The target is a DUF7344 domain-containing protein from Haladaptatus, possibly just one domain of it.

Target sequence: MVQSESIRLDAVFNILSDGERRRVMNHLTNASDGTATLEELATLGNDSAGSEVRLRHIHLPRLDAAKLIEYDARTETIRYHDSPLLENILDCCLESDPAL

Starting antibody Fv, numbered sequentially along each chain: VH: QVQLVQSGGEVKKPGASVKVSCKASGYTFLDFPISWVRQAPGQGLEWMGWILPVLGKTNYEQKFQGRVTMTTDTSTGTAYMELRSLTSDDTAVYYCARQVLAPPGRTGRHVMGVWGQGTTVTVSS VL: DIQLTQSPDSLAVSLGERATINCKSSQSLFDSKRQKNALAWYQQKPGQPPKLLIYWASSRASGVPDRFSGSGSGTDFTLTISSLQAEDVAVYYCQQSLGKLITFGGGTKVDIK

In silico complex, binder last:
Amino acid sequence: MVQSESIRLDAVFNILSDGERRRVMNHLTNASDGTATLEELATLGNDSAGSEVRLRHIHLPRLDAAKLIEYDARTETIRYHDSPLLENILDCCLESDPAL
Amino acid sequence: QVQLVQSGGEVKKPGASVKVSCKASGYTFLDFPISWVRQAPGQGLEWMGWILPVLGKTNYEQKFQGRVTMTTDTSTGTAYMELRSLTSDDTAVYYCARQVLAPPGRTGRHVMGVWGQGTTVTVSS
Amino acid sequence: DIQLTQSPDSLAVSLGERATINCKSSQSLFDSKRQKNALAWYQQKPGQPPKLLIYWASSRASGVPDRFSGSGSGTDFTLTISSLQAEDVAVYYCQQSLGKLITFGGGTKVDIK
């Protein structure tokens, strides 16, 4: 594995280390158009109000920095940017994650 | 163009091992699992297992557990399948195939959309 | 693990007529998250590797002619060739991927009568 590929893998595992980010990515990768609203994502967990705050300030910025999403703050819409690496890791490892 | 090119046919004696190679090109090798499937003469397809190159994670069918080892060389984009303790029942054509997730949804169920040409392994005394 | 049983083992059909192949699963193949059945169909011609025809039970893979269609749900699935052509002489396999392990059906050989 070359160093740039190791960095890519580390970024994916950093993203997937959090249960809320795993739920968000699972939702987006199963959406037919790869999109969701902030409201939709906030309702995936048990604590919608707390989830919205964490999405705005922690998770969406991290997902955007990892180039996995694009966030349009005007419409509060998230669009998934295809990542076969992330998708295959999620699929090969999803069986043990009860949150999904 | 996505392509899988396998090593040539082999003749082995019972008790020996065989290692079949599968050279991938035209895609990001690390990102997709490779399945190995065999077919005995006149018989159906038998799934042996898969390997996800980026993790080196393998999943073997129970029948082959302990006898099969699947590996990759990521620098060359090559997958390997080694089968040990061969018997005449292991005479077959061995295929590698790239697994992809079936749409819709990027996390759909695995199908094998691209196959190697096959490698004939003959086990005879 | 999930077992797949195909029927019939072989089938002879007149050119231009309908061929029907069945695949029965020991467990439901319905994926509740995706609302689809995790069943695929493959065609294998003599001396060639298998070729993907159908995924998600009824979706045709790219380049597959319209005469191939898949149907069914749960445990019972069907591949139909609406008007058999000479180039359709092959063995057909179903495949499931709902479980952790992939399994294939035993195959159905289709010949021209």

All structures and changes in binding here are computed predictions, not measurements.

## Round 1: CDR-L1

Is light-chain Arg34→Lys predicted to improve on the starting design?

Result: No, predicted binding is on a par. Lysine, also long and positive, keeps the hydrogen bond to target Asn30. The starting design remains the running best.

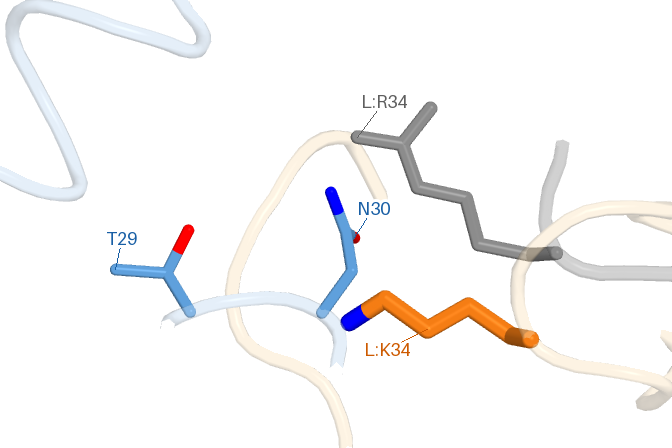
Light-chain Arg34→Lys near target Thr29 and Asn30, with the old side chain gray, the new one orange and target residues blue. In every panel, a dashed line is a polar contact in that particular model; the text counts only contacts that most of the models share.

## Round 2: CDR-H3

What is the expected effect of heavy-chain Gly105→Tyr?

Result: Essentially none. Glycine has no steady contact, whereas tyrosine rests against target Asn30 and Ser32, apparently adding little. Glycine stays.

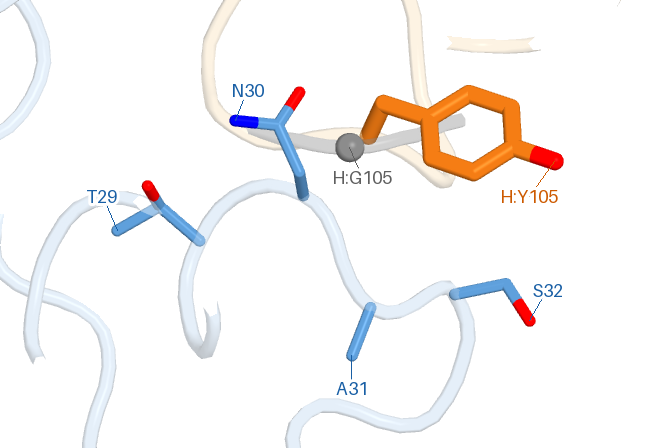
Heavy-chain Gly105→Tyr near target Asn30 and Ser32.

## Round 3: CDR-H2

Does heavy-chain Val54→Ala weaken predicted binding?

Result: No, it strengthens it, giving a new running best. Valine packs against target Leu9 and Leu85, which alanine only grazes. Less contact does not explain the gain, though the smaller side chain may relieve crowding.

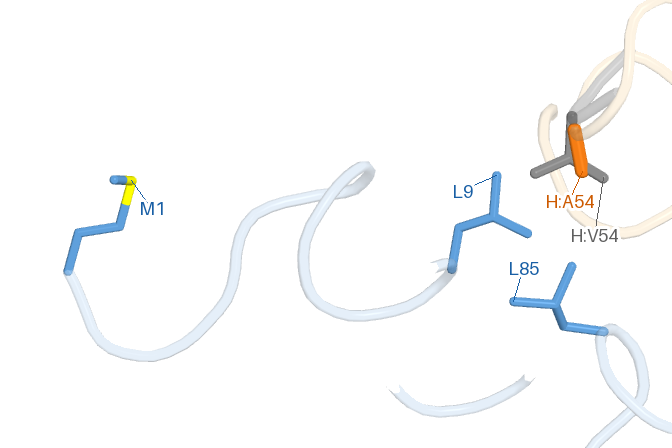
Heavy-chain Val54→Ala near target Leu9 and Leu85.

## Round 4: CDR-H1 and CDR-H2

Does heavy-chain Thr28→Ile/Lys57→Ala improve on the running best?

Result: No, modelled binding is comparable. Isoleucine, like threonine, only brushes target Arg8. Alanine gives up lysine's packing against target Cys93 and just reaches Cys92. Neither replacement is kept.

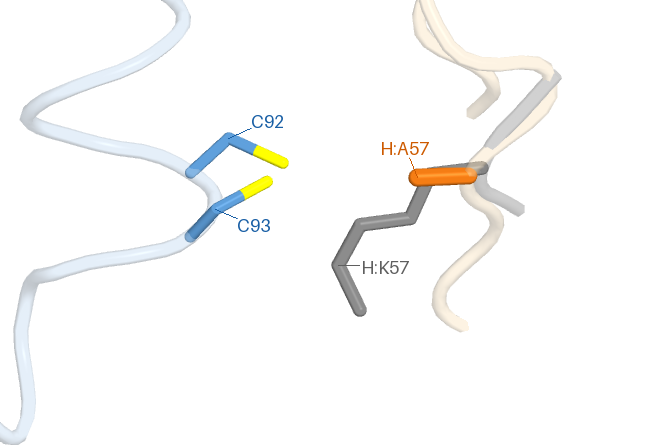
Heavy-chain Lys57→Ala near target Cys92 and Cys93.

## Round 5: CDR-H1

How is heavy-chain Thr28→Glu expected to affect binding?

Result: Hardly at all. Glutamate turns a faint contact with target Arg8 into a salt bridge, but sits near the negative target Glu5. Attraction and repulsion may cancel. Threonine stays.

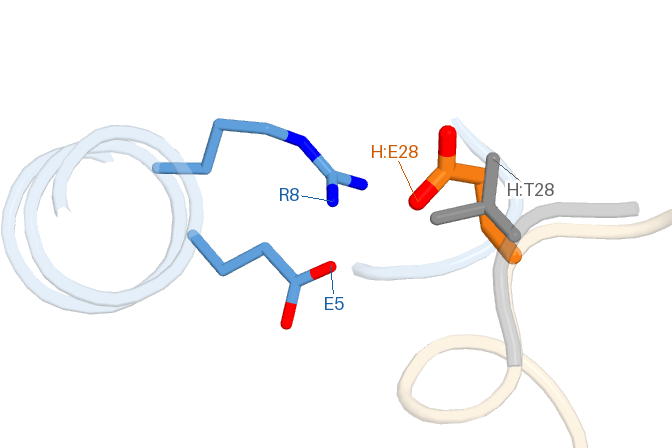
Heavy-chain Thr28→Glu near target Glu5 and Arg8.

## Round 6: CDR-H1

Is heavy-chain Thr28→Asp/Leu30→Pro predicted to bind worse than the running best?

Result: No, about the same. Aspartate, shorter than glutamate, finds no steady partner, while proline packs against target Glu5 as leucine does. The pair is dropped.

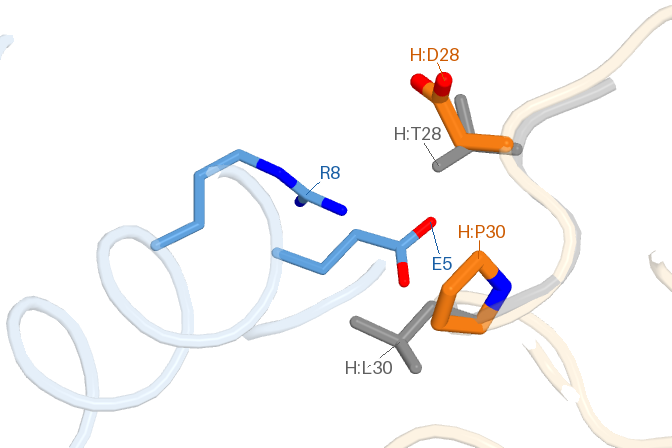
Heavy-chain Thr28→Asp/Leu30→Pro near target Glu5 and Arg8.

## Round 7: CDR-H1 and CDR-H3

Does heavy-chain Leu30→Ile/Leu101→Thr improve predicted binding?

Result: Yes, and both join the running best. Isoleucine still lies against target Glu5, while threonine loses leucine's packing on target Glu87, Asn88 and Asp91. Heavy-chain Gln99, Gly105 and Arg106 gain hydrogen bonds to target Asn88, Asp82 and Thr29 respectively, although heavy-chain His110 loses one to target Asp91. The loop may settle better against these polar residues, but neither replacement can be credited alone.

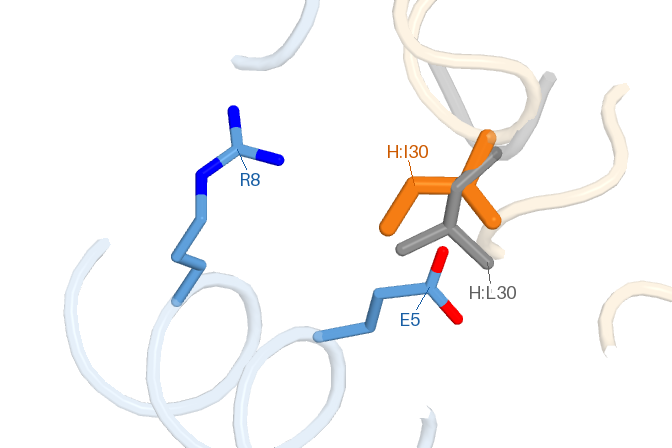
Heavy-chain Leu30→Ile near target Glu5 and Arg8.

## Round 8: CDR-H1 and CDR-H3

What should heavy-chain Asp31→Met/Gly105→Asp do to binding?

Result: It is expected to diminish it greatly, and is discarded. No reliable pose emerges, so the new contacts are unknown. Methionine cannot reproduce aspartate's salt bridge to target Arg8, and a negative charge at 105 might repel target Asp82; either could contribute.

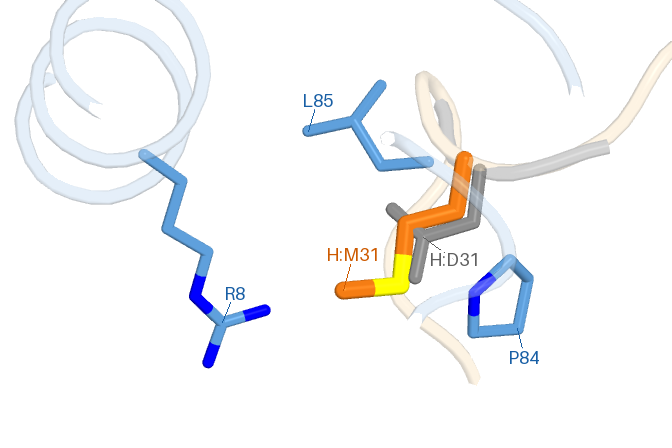
Heavy-chain Asp31→Met near target Arg8, Pro84 and Leu85.

## Round 9: CDR-H3

Does heavy-chain Gly105→Val make a weaker predicted binder?

Result: Yes, so glycine stays. Its backbone hydrogen bond to target Asp82 gives way to glancing contacts, and neighbouring heavy-chain Arg106 and Thr107 lose hydrogen bonds too. Since tyrosine was tolerated earlier, size alone is an unlikely cause; valine's branching near the backbone may disturb the loop.

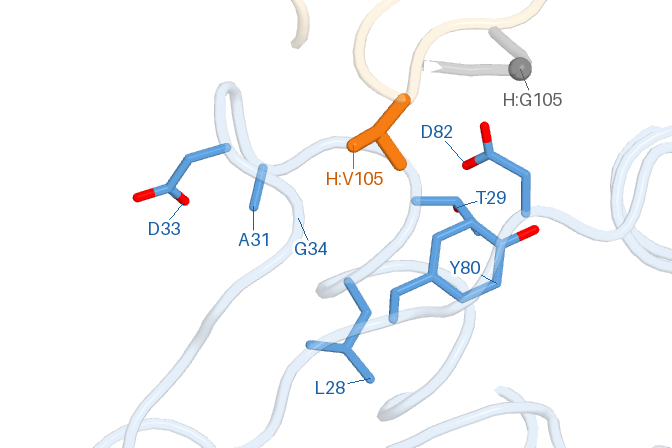
Heavy-chain Gly105→Val near target Thr29, Ala31 and Asp82, with the old binder laid onto the new pose.

## Round 10: CDR-H3

Is heavy-chain Arg106→Lys predicted to improve binding?

Result: No, it is on a par. Lysine loses arginine's hydrogen bonds to the backbone of target Thr29 and Ala31, and its packing on Thr29 and Tyr80. New CDR-H2 packing against target Leu9, Ile89 and Cys93 may compensate. Arginine stays.

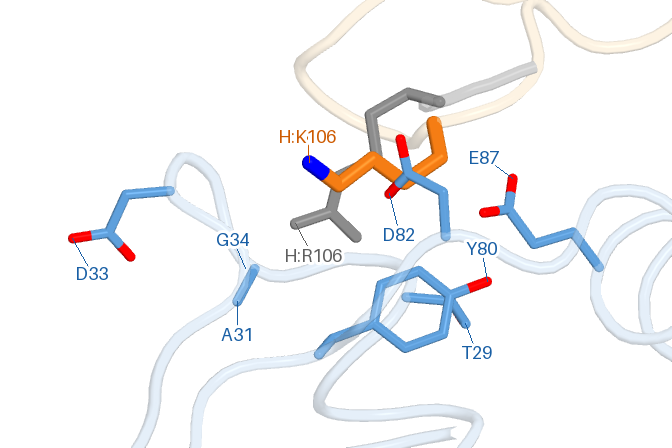
Heavy-chain Arg106→Lys near target Thr29, Ala31 and Tyr80.

## Round 11: CDR-H3

What effect is expected from heavy-chain Gln99→Glu/Val111→Thr?

Result: Weaker binding, so neither is kept. Glutamine's hydrogen bond to target Asn88 is exchanged for a negative charge near target Asp91, which loses its salt bridge with heavy-chain Arg109. Repulsion is plausible, though position 111, without steady contact either way, could act indirectly.

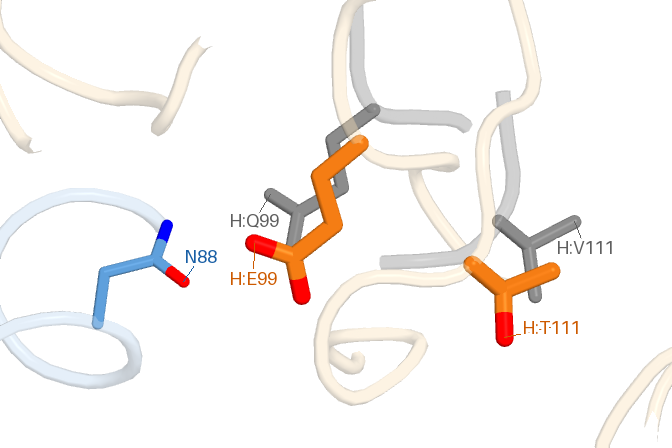
Heavy-chain Gln99→Glu/Val111→Thr with target Asn88.

## Round 12: CDR-H1 and CDR-L3

Does heavy-chain Thr28→Glu/light-chain Lys100→Gly lower predicted binding?

Result: No, it raises it, and this becomes the running best. Glutamate again bridges to target Arg8 near Glu5, while light-chain position 100 has no steady contact before or after. CDR-H2 gains packing on target Leu9, Ile89 and Cys93, as CDR-H3 loses some hydrogen bonds. Glutamate alone was neutral in an earlier design, so the gain may depend on the glycine or the changed background.

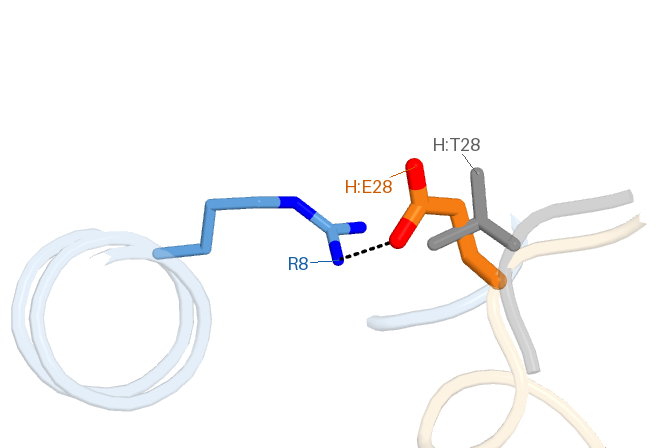
Heavy-chain Thr28→Glu near target Arg8.

## Round 13: CDR-H1 and CDR-H3

Does heavy-chain Phe32→Leu/Arg106→Lys improve modelled binding?

Result: No, it declines, and both are dropped. Leucine only skims target Pro84, where the aromatic ring packs. Lysine forfeits arginine's packing on target Thr29, Tyr80 and Glu87 and its salt bridge to Asp82. Lysine was tolerated when arginine had different contacts, so the cost cannot be apportioned.

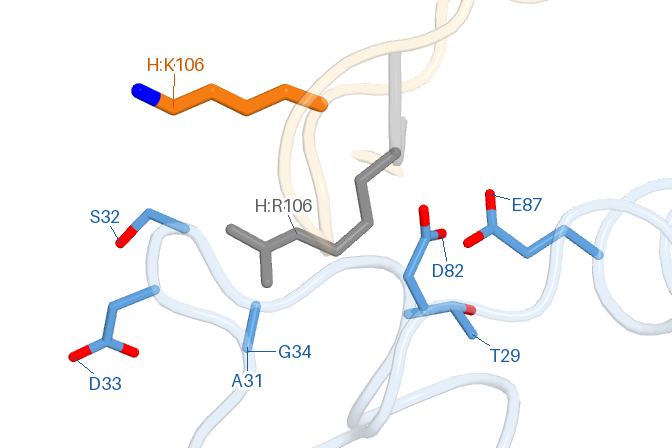
Heavy-chain Arg106→Lys near target Thr29, Ser32, Asp82 and Glu87.

## Round 14: CDR-H1

How is binding expected to respond to heavy-chain Asp31→Val?

Result: It should fall sharply, so aspartate stays. Valine preserves the packing on target Pro84 and Leu85 and the backbone hydrogen bond to Asn88, but loses the Arg8 salt bridge. Some CDR-H2 packing also goes. This lone replacement suggests that the negative charge matters.

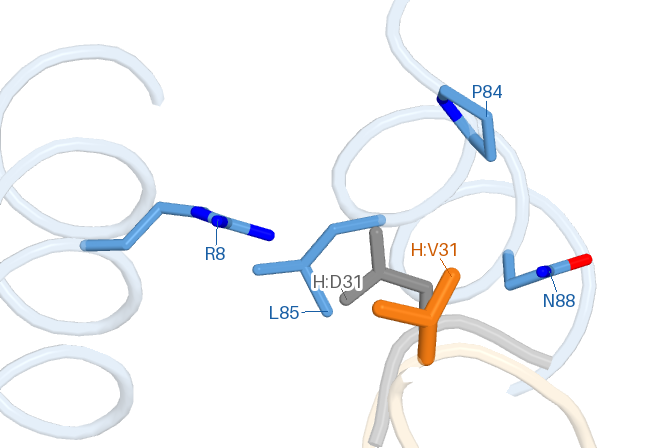
Heavy-chain Asp31→Val near target Arg8, Pro84, Leu85 and Asn88.

## Round 15: CDR-H1 and CDR-H3

Is heavy-chain Asp31→Ala/Arg106→Lys a worse binder in the prediction?

Result: Yes, and it is set aside. Alanine keeps aspartate's other contacts but cannot bridge to target Arg8, and lysine has no steady contact, leaving the Asp82 bridge broken. New CDR-H1 contacts with target Glu5 apparently fail to compensate.

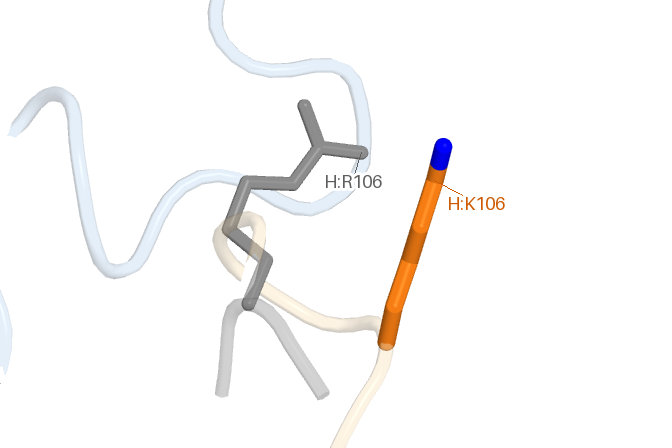
Heavy-chain Arg106→Lys, with the old binder laid onto the new pose and no target residue close enough to draw.

## Round 16: CDR-H2

Does heavy-chain Leu52→Ile improve predicted binding?

Result: No, it declines steeply, so leucine stays. Leucine packs against target Asn88, Ile89 and Cys92, whereas isoleucine merely grazes Cys92, and heavy-chain Trp50 and Leu55 lose contacts too. Both side chains are hydrophobic and equal in size, so shape probably decides the fit against this helix.

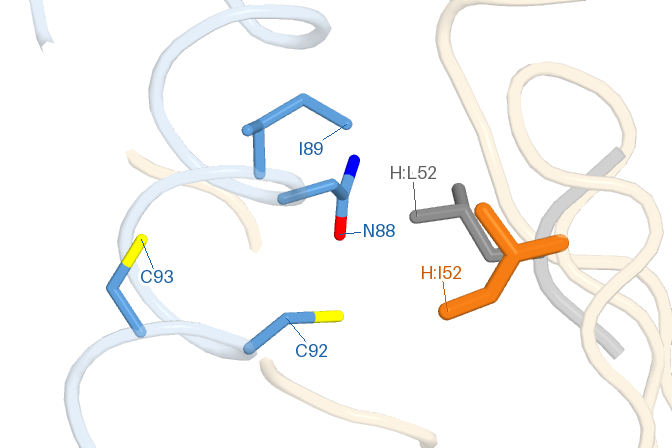
Heavy-chain Leu52→Ile near target Asn88, Ile89 and Cys92.

## Round 17: CDR-H2 and CDR-L1

What is expected of heavy-chain Leu55→Thr/light-chain Arg34→Gly?

Result: Much weaker binding, and neither is retained. The smaller, polar threonine leaves the hydrophobic target residues Leu9 and Phe13. Glycine loses arginine's hydrogen bond to target Asn30 and salt bridge to Asp91. The pose shifts, and either loss could be responsible.

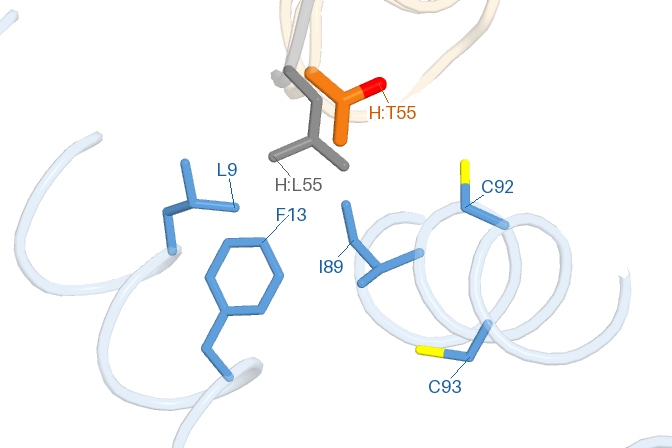
Heavy-chain Leu55→Thr near target Leu9, Phe13, Ile89 and Cys92.

## Round 18: CDR-H1 and CDR-H3

Is heavy-chain Asp31→Trp/Arg109→Lys predicted to bind worse than the running best?

Result: Yes, far worse, and it is dropped. Tryptophan adds packing on target Glu5, but Arg8 loses its bridges to both heavy-chain positions 31 and 28. Lysine keeps the bridge to target Glu95 without packing on Asp91. The pattern fits the other Asp31 replacements, though lysine may contribute.

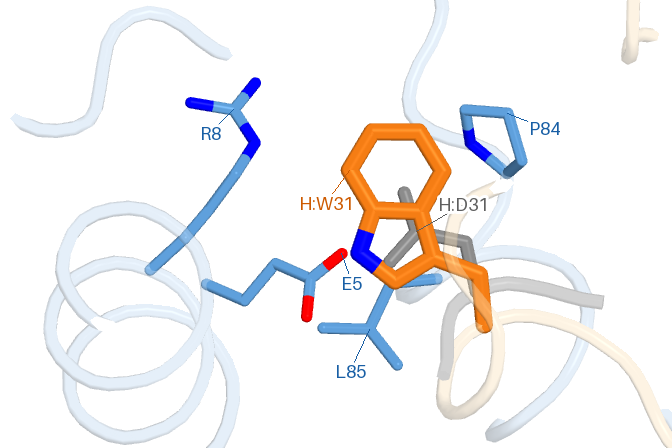
Heavy-chain Asp31→Trp near target Glu5, Arg8, Pro84 and Leu85.

## What the predictions favor

The best design comes from round 12, carrying heavy-chain Thr28→Glu/Leu30→Ile/Val54→Ala/Leu101→Thr and light-chain Lys100→Gly. It is predicted to bind far better than the start, with a confidently modelled interface.

Final sequence: VH: QVQLVQSGGEVKKPGASVKVSCKASGYEFIDFPISWVRQAPGQGLEWMGWILPALGKTNYEQKFQGRVTMTTDTSTGTAYMELRSLTSDDTAVYYCARQVTAPPGRTGRHVMGVWGQGTTVTVSS VL: DIQLTQSPDSLAVSLGERATINCKSSQSLFDSKRQKNALAWYQQKPGQPPKLLIYWASSRASGVPDRFSGSGSGTDFTLTISSLQAEDVAVYYCQQSLGGLITFGGGTKVDIK

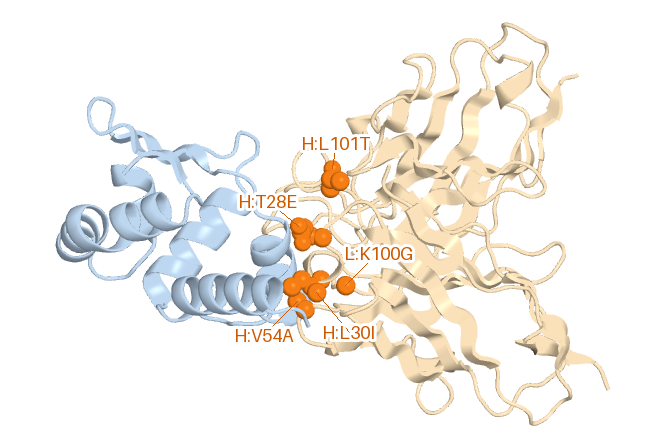
The final complex, with the target pale blue, the binder pale orange and side chains that differ from the start as orange spheres.

The predictions favor a negative charge facing target Arg8, above all heavy-chain Asp31, with Glu28 alongside. The target's helical patch of Leu9, Phe13, Ile89 and Cys92 suits closely fitted hydrophobic side chains: heavy-chain Leu52, supported by Trp50 and Leu55, with a small alanine at 54. Heavy-chain Phe32 covers target Pro84, and neutral Gln99 hydrogen-bonds to target Asn88.

Target Asp82, Asp91 and Glu95 pair with positive side chains, here heavy-chain Arg106 and Arg109 and light-chain Arg34, although lysine was tolerated at 106 and 34 in earlier designs.

The models argue against removing the charge at heavy-chain 31, or placing isoleucine at 52 or valine at 105. On the weaker evidence of paired replacements, they also discourage a negative charge near target Asp91 and shrinking heavy-chain Leu55 together with light-chain Arg34.